# Fitting a helical minibinder to a nucleotidyltransferase domain

An exposed protein strand poses a chemical problem for a helical binder. The strand offers backbone groups for hydrogen bonding, but a helix has already used most of its own, so its side chains must do the job. This site, on a nucleotidyltransferase domain-containing protein from Planctomycetota, combined such a strand with oily patches and acidic residues.

Target sequence: MVSFDKSVLNKCKAAVKEIVPEAEIYLFGSRARGEAQEFSDYDILIIVDQNADLKLSEKILDQIYPIELETEAMISFVVQNRKEWESPLSRAMPFHKNIKREGIRI

Starting minibinder, 76 residues: MEEFDEEEIFKKIIGNLIDQLIIQIQHKLDRLKKRKDGSPEQIKKILKKLFNKAGKYGKIIIEYIIVFLKLKIKKK

Here is the predicted structure of the unmutated complex.
């Protein structure tokens, strides 16, 4: 049973890739686990090869916001640098293990 | 070869996560302030979702702190 709208995810993917063409993007959280309710958030992890600084995050937010308006979905995102995401610190995180186990690459 | 300090990586990740949370919350709050016709029920629902989002980020941040401390005491 699909617990997410692929149209919302495709729009998010396109928006992020316009800013960061090489971004690696995962759906996570309740929608990835198949446990989502109708009004559950879309939780998206965005892995990039550049610094995941405030300027990048603001650009991504500007692209995600119109999608929330159009679809009425609540979308939350986390941006992380690939080298930092693959560090021993991040790899030990329950969050990292959950992405590997049940994240859906989009 | 340059060696990344694990503490430096931790600080950078935490700072970026806090910044990401702040801008996403501020953006939602600014949207609420510009709404002129939302019912109290709709506004309350949006605020509850904002608090839930802050809680999700907070959990990730707290878990990073716990994992960092464990790695410093030799859990590798």
């Amino acid at each position: 049973m699909v617990s997410f709208d692929k149209s919302v995810l495709n729009k998010c993917k396109a928006a992020v890739k316009e800013i960061v063409p090489e971004a690696e993007i995962y759906l996570f959280g309740s929608r990835a686990r198949g446990e989502a309710q109708e009004f559950s958030d879309y939780d998206i992890l965005i892995i990039v090869d550049q610094n995941a600084d405030l300027k990048l995050s603001e650009k991504i937010l500007d692209q995600i916001y119109p999608i929330e308006l159009e679809t009425e979905a609540m979308i939350s995102f986390v941006v992380q640098n690939r080298k930092e995401w693959e560090s021993p610190l991040s790899r030990a995180m329950p969050f990292h293990k959950n992405i590997k186990r049940e994240g859906i690459r989009i | 070869m340059e060696e990344f300090d694990e503490e430096e990586i931790f600080k950078k990740i935490i700072g970026n996560l806090i910044d990401q949370l702040i801008i996403q919350i501020q953006h939602k709050l600014d949207r609420l302030k510009k709404r002129k016709d939302g019912s109290p029920e709709q506004i309350k629902k949006i605020l509850k979702k904002l608090f839930n989002k802050a809680g999700k980020y907070g959990k990730i941040i707290i878990e990073y702190i716990i994992v960092f401390l464990k790695l410093k005491i030799k859990k590798k």

A script chose the swaps, and each variant was compared with the working design, the best one up to that point. Every structure and outcome here came from computational prediction, not measurement.

## N16E + K56Y + Y64F

Predicted binding was weaker with N16E + K56Y + Y64F. Binder Glu16 lost a hydrogen bond to the target's Ala52 backbone and sat near the like-charged Glu84. Tyr56 gave up salt bridges to target Asp41 and Asp43, while Phe64 kept its packing but lacked the hydroxyl that had bonded to target Gln80 and Ser90. Any of these could have contributed.

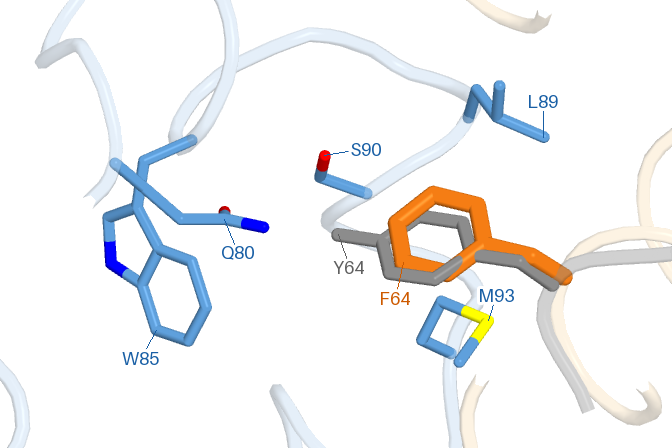
Y64F beside target Gln80, Leu89, Ser90 and Met93, with the old side chain gray, the new one orange and target residues blue. These views use one predicted model apiece and draw its polar contacts as dashes; the text goes by what most predictions agree on, which may be fewer bonds.

## I23P + Y64R

The I23P + Y64R variant ranked far lower, and its placement on the target was unreliable. Binder Ile23 had nestled against target Leu54, Ser57, Glu58 and Leu61. Proline may have disrupted the binder's first helix, and arginine probably suited the oily surroundings of position 64 poorly.

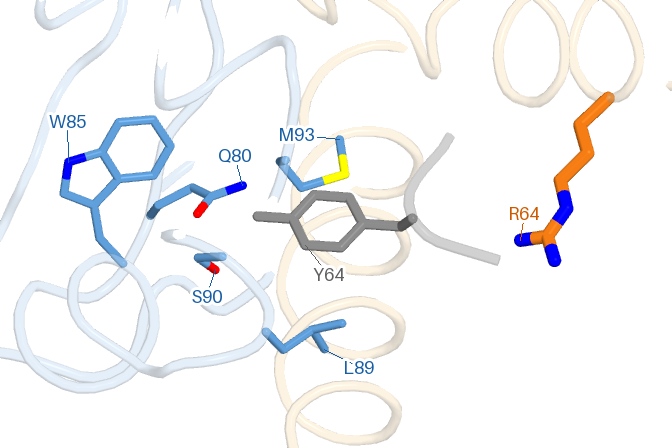
Y64R, laid onto the earlier design's pose, near target Gln80, Leu89, Ser90 and Met93.

## K12Y + Q24N

K12Y + Q24N made a poorer predicted binder. Binder Tyr12 traded a salt bridge with target Glu84 for a hydrogen bond to Asn51. Binder Asn24, a carbon shorter than glutamine, no longer bonded to the target's Phe77 backbone.

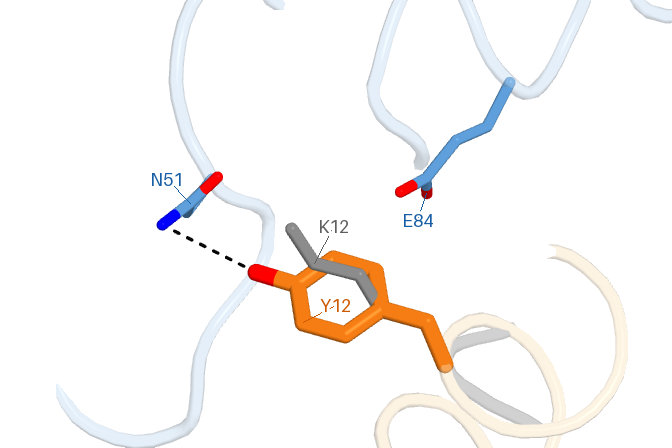
K12Y beside target Asn51 and Glu84.

## K12T + Q24W

With K12T + Q24W, predicted binding was essentially unchanged. Binder Thr12 touched target Glu84 without a salt bridge, and Trp24 only grazed the strand. Neither original polar bond therefore looked indispensable, although new contacts from binder Asn16 and Lys53 may have compensated.

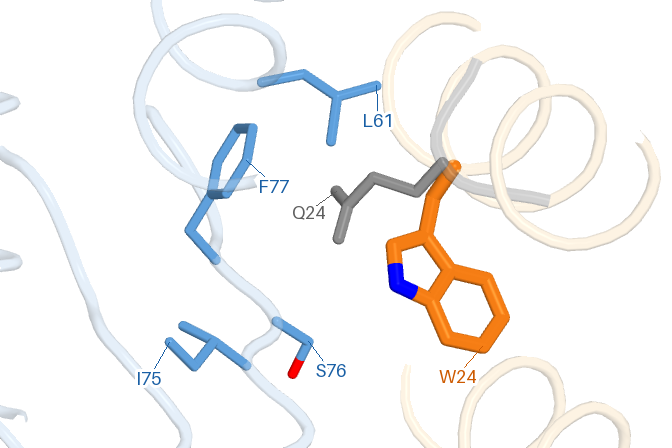
Q24W near target Leu61, Ile75, Ser76 and Phe77.

## K49Q + K53R + L71K

K49Q + K53R + L71K ranked about level with the working design. Binder positions 49 and 71 still leaned on target Met74 and Leu89, respectively. Arg53 formed a salt bridge with target Asp41 while binder Lys56 lost its own, perhaps an even exchange.

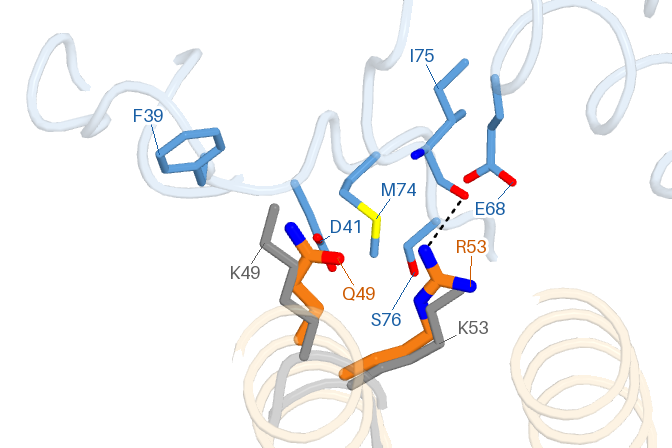
K53R and K49Q near target Asp41, Met74, Ile75 and Ser76.

## E6I + F10Y + F68I

E6I + F10Y + F68I was predicted to impair binding. Binder Tyr10 preserved the contact with target Leu89, but neither new isoleucine engaged the target steadily. Binder Ile9 and Lys12 also lost their packing on target Glu84, suggesting a shift at that end of the helix.

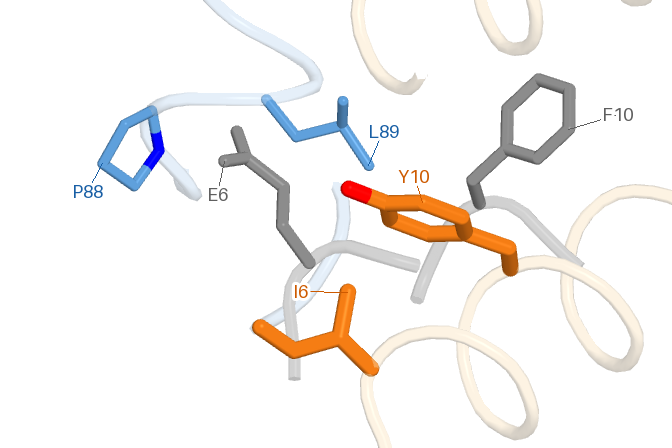
F10Y and E6I beside target Pro88 and Leu89.

## I9Y + Y57I

Predicted binding held steady with I9Y + Y57I. Binder Tyr9 covered target Glu84 and Ser87 as isoleucine had. Ile57 gave up a hydrogen bond to the target's Phe77 backbone and most of the packing on Val78. New contacts between binder Phe4 and target Ser87, Pro88 and Leu89 may have offset this.

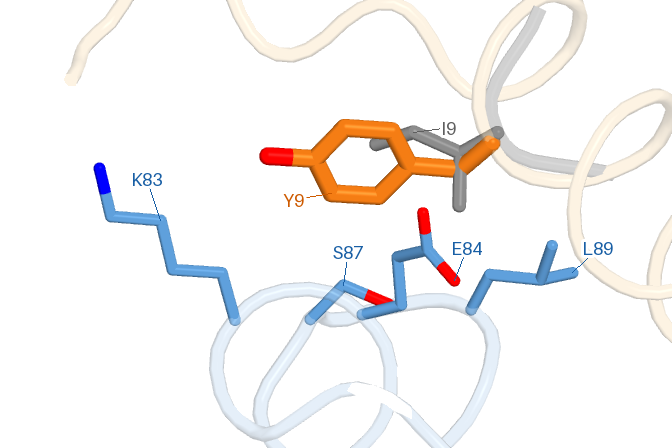
I9Y beside target Glu84, Ser87 and Leu89.

## K49N + Y57F

Predicted binding was stronger with K49N + Y57F, which became the working design. Binder Asn49 still touched target Met74, and Lys45 joined it there. Phe57 lost the hydrogen bond to the target's Phe77 backbone but stayed against Val78. Ring packing may have mattered more than the hydroxyl, though neither swap was tested alone.

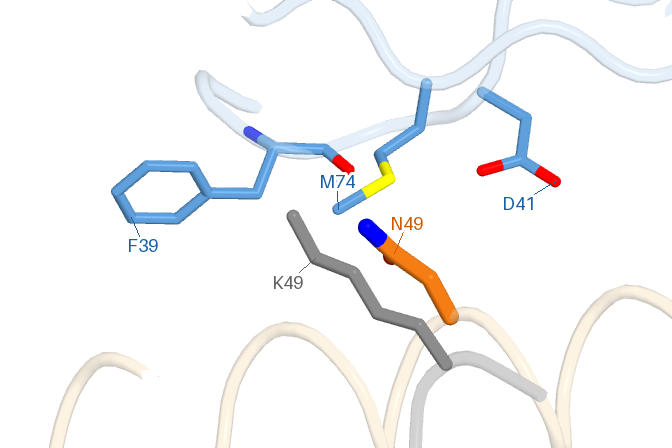
K49N near target Phe39, Asp41 and Met74.

## Q24F + K53R

Q24F + K53R ranked lower. Binder Phe24 could not replace glutamine's hydrogen bond and merely brushed target Leu61. Arg53 bonded to the target's Phe77 backbone in place of lysine's bonds to Ile75 and Ser76. Since both an aromatic at 24 and Arg53 had been tolerated in other combinations, the cause remained unclear.

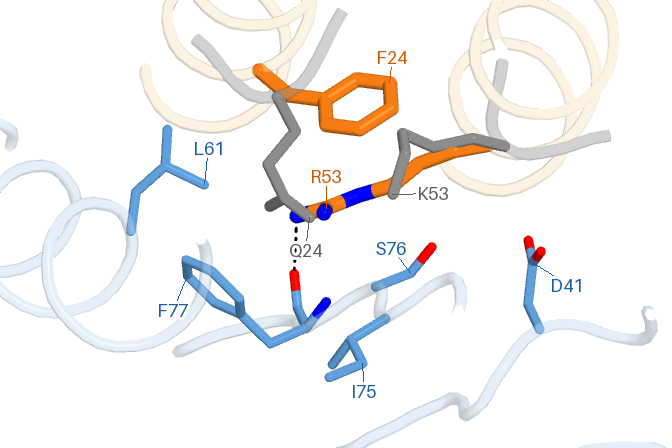
K53R and Q24F near target Leu61, Ile75, Ser76 and Phe77.

## Q20L + L71M

Predicted binding was reduced by Q20L + L71M. Binder Leu20 spread across more of the target strand but forfeited glutamine's hydrogen bond to the Val79 backbone. Met71 kept touching target Leu89 and added Pro88. Covering a backbone group without a polar partner may have been costly, and binder Lys12 also lost its salt bridge.

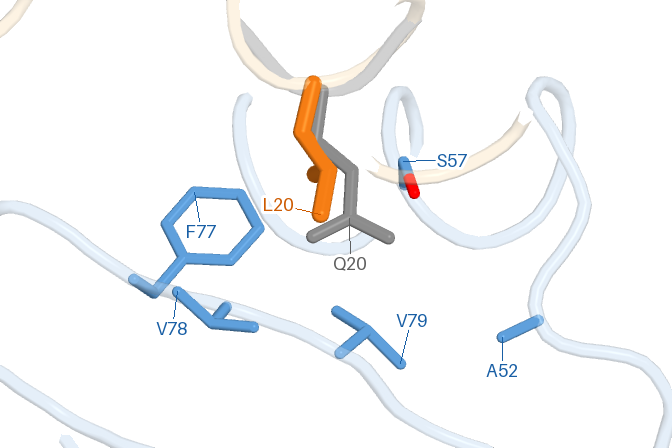
Q20L beside target Ser57, Phe77, Val78 and Val79.

## N16W + K56R + E63R

N16W + K56R + E63R was a much poorer predicted binder, with no trustworthy model of the complex. Binder Asn16 had bonded to the target's Ala52 backbone, Lys56 had paired with Asp43, and Glu63 had rested on Met93 and Pro94. Each replacement was larger, so crowding was a possible cause.

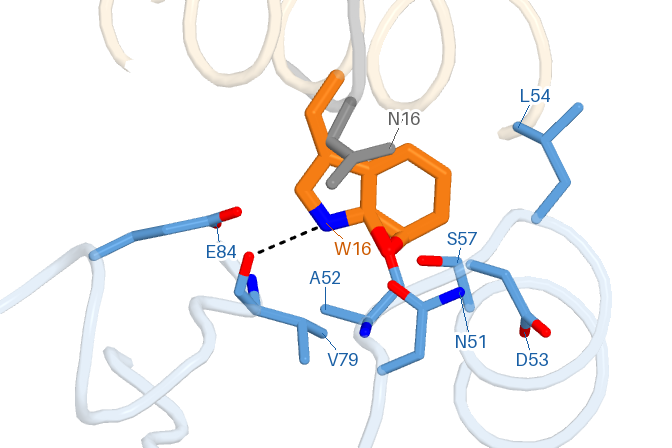
N16W near target Asn51, Ala52, Leu54 and Glu84.

## R31Q + N49H + K53I

R31Q + N49H + K53I was predicted to improve binding and was carried forward. Binder Gln31 rested on target Tyr65 in place of arginine's salt bridge to Glu68. His49 extended the contact with target Met74 to Asp41 and Ile75, while Ile53 abandoned lysine's hydrogen bonds and hardly reached Ser76. The histidine ring's broader packing may have outweighed the lost bonds, but the credit belonged to the set.

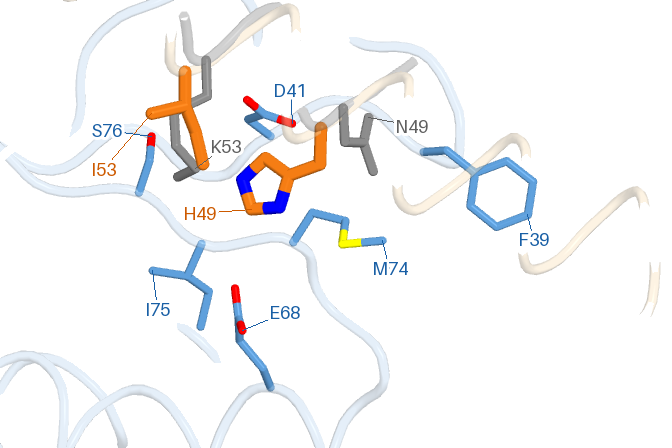
N49H and K53I near target Asp41, Met74, Ile75 and Ser76.

## E6L + D30N

E6L + D30N left predicted binding about the same. Binder Leu6 reached target Leu89, where glutamate had only skimmed Pro88, and position 30 still had no steady partner. An extra oily contact at the rim apparently added little.

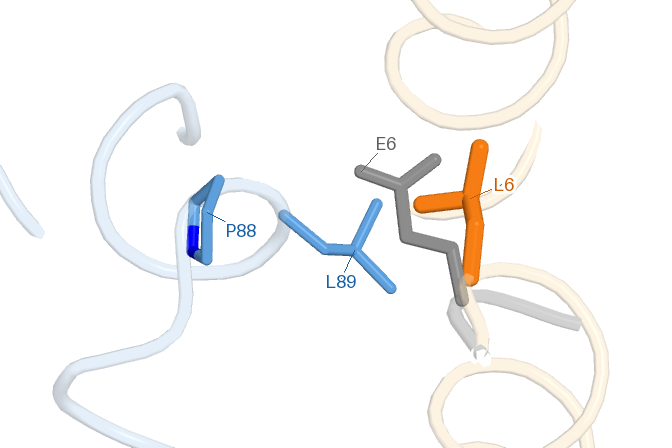
E6L beside target Pro88 and Leu89.

## K45R + L71Q

The ranking hardly moved with K45R + L71Q. Binder Arg45 kept contact with target Phe39 but lost Met74 and a hydrogen bond to the Glu72 backbone. Gln71 loosened the packing on target Leu89. Both positions seemed forgiving.

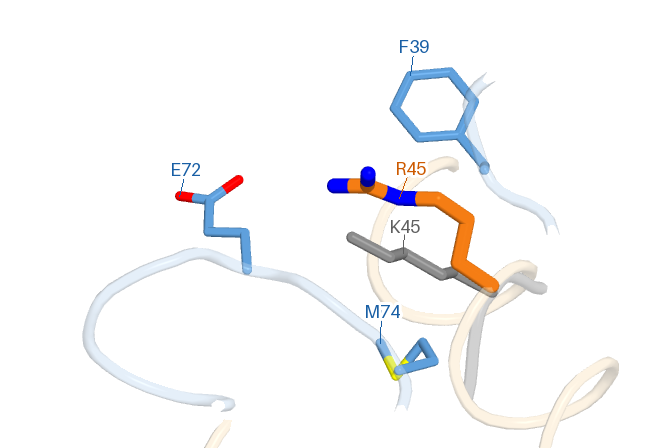
K45R near target Phe39, Glu72 and Met74.

## K56M + E63D

For K56M + E63D, predicted binding was little changed. Binder Met56 lost a salt bridge to target Asp43 and a hydrogen bond to Ser76, but lay against both, along with Phe28 and Val78. Asp63 retained target Met93 and Pro94. Packing, or new hydrogen bonds from binder His49, may have made up for the missing charge.

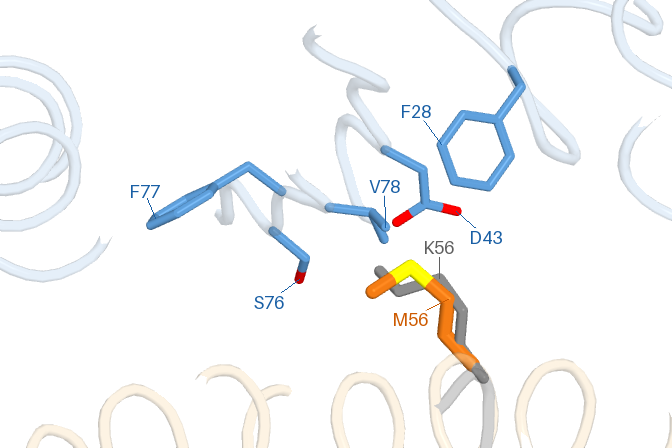
K56M beside target Phe28, Asp43, Ser76 and Val78.

## I9L + K45R + F51A

I9L + K45R + F51A ranked alongside the working design. Binder Leu9 stayed on target Glu84 and exchanged Ser87 for Leu89, and this time Arg45 reproduced lysine's contacts. Position 51 had no steady target contact before or after, consistent with the neutral result.

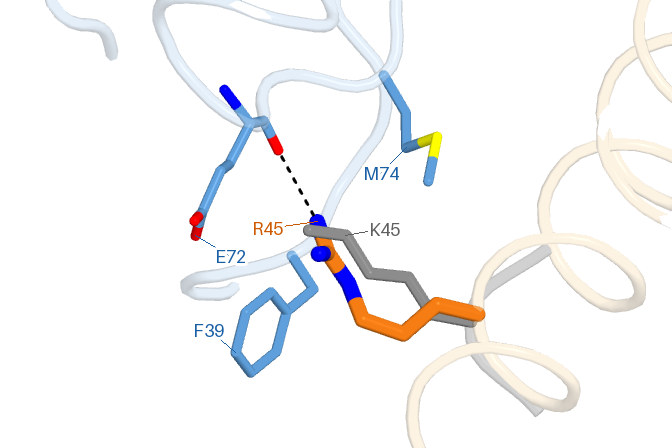
K45R near target Phe39, Glu72 and Met74.

## What this target wants

The best design combined R31Q + K49H + K53I + Y57F, with position 49 changed by way of asparagine. Its predicted binding was far stronger than the starting design's, and its interface was modelled confidently.

Final sequence: MEEFDEEEIFKKIIGNLIDQLIIQIQHKLDQLKKRKDGSPEQIKKILKHLFNIAGKFGKIIIEYIIVFLKLKIKKK

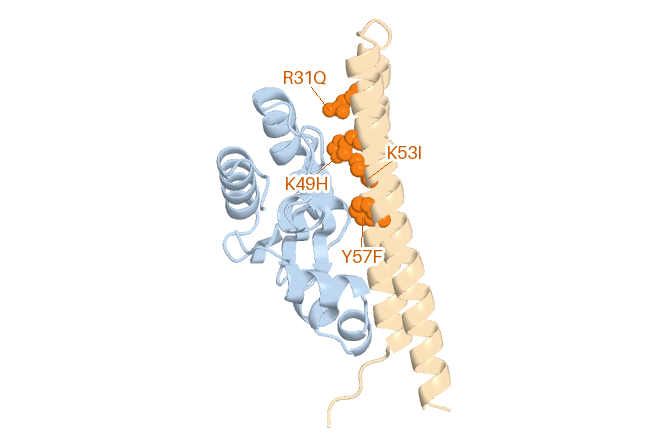
The final complex, with the target pale blue, the binder pale orange and side chains that differ from the start as orange spheres.

On the binder's first helix, the predictions favored small, neutral Asn16 by the target's Ala52 backbone, Gln20 reaching the Val79 backbone, and hydrophobic Ile23 against Leu54 and Leu61. Gln24 supplied a further bond to the strand, though one variant managed without it.

On the second helix, they favored ring-shaped side chains: His49 at target Met74, Phe57 on Val78, and Tyr64 packing against Leu89 and Met93 while bonding to Gln80 and Ser90. Binder Ile60 and Val67 added oily contacts but were never varied. The target's acids did not demand a salt bridge at every opportunity, since the binder shed positive charges at 31, 49 and 53.

Because swaps always came in groups, the warnings are tentative. The predictions argued against proline at binder position 23, acid or bulk at 16, losing the amide at 20, and replacing Tyr64.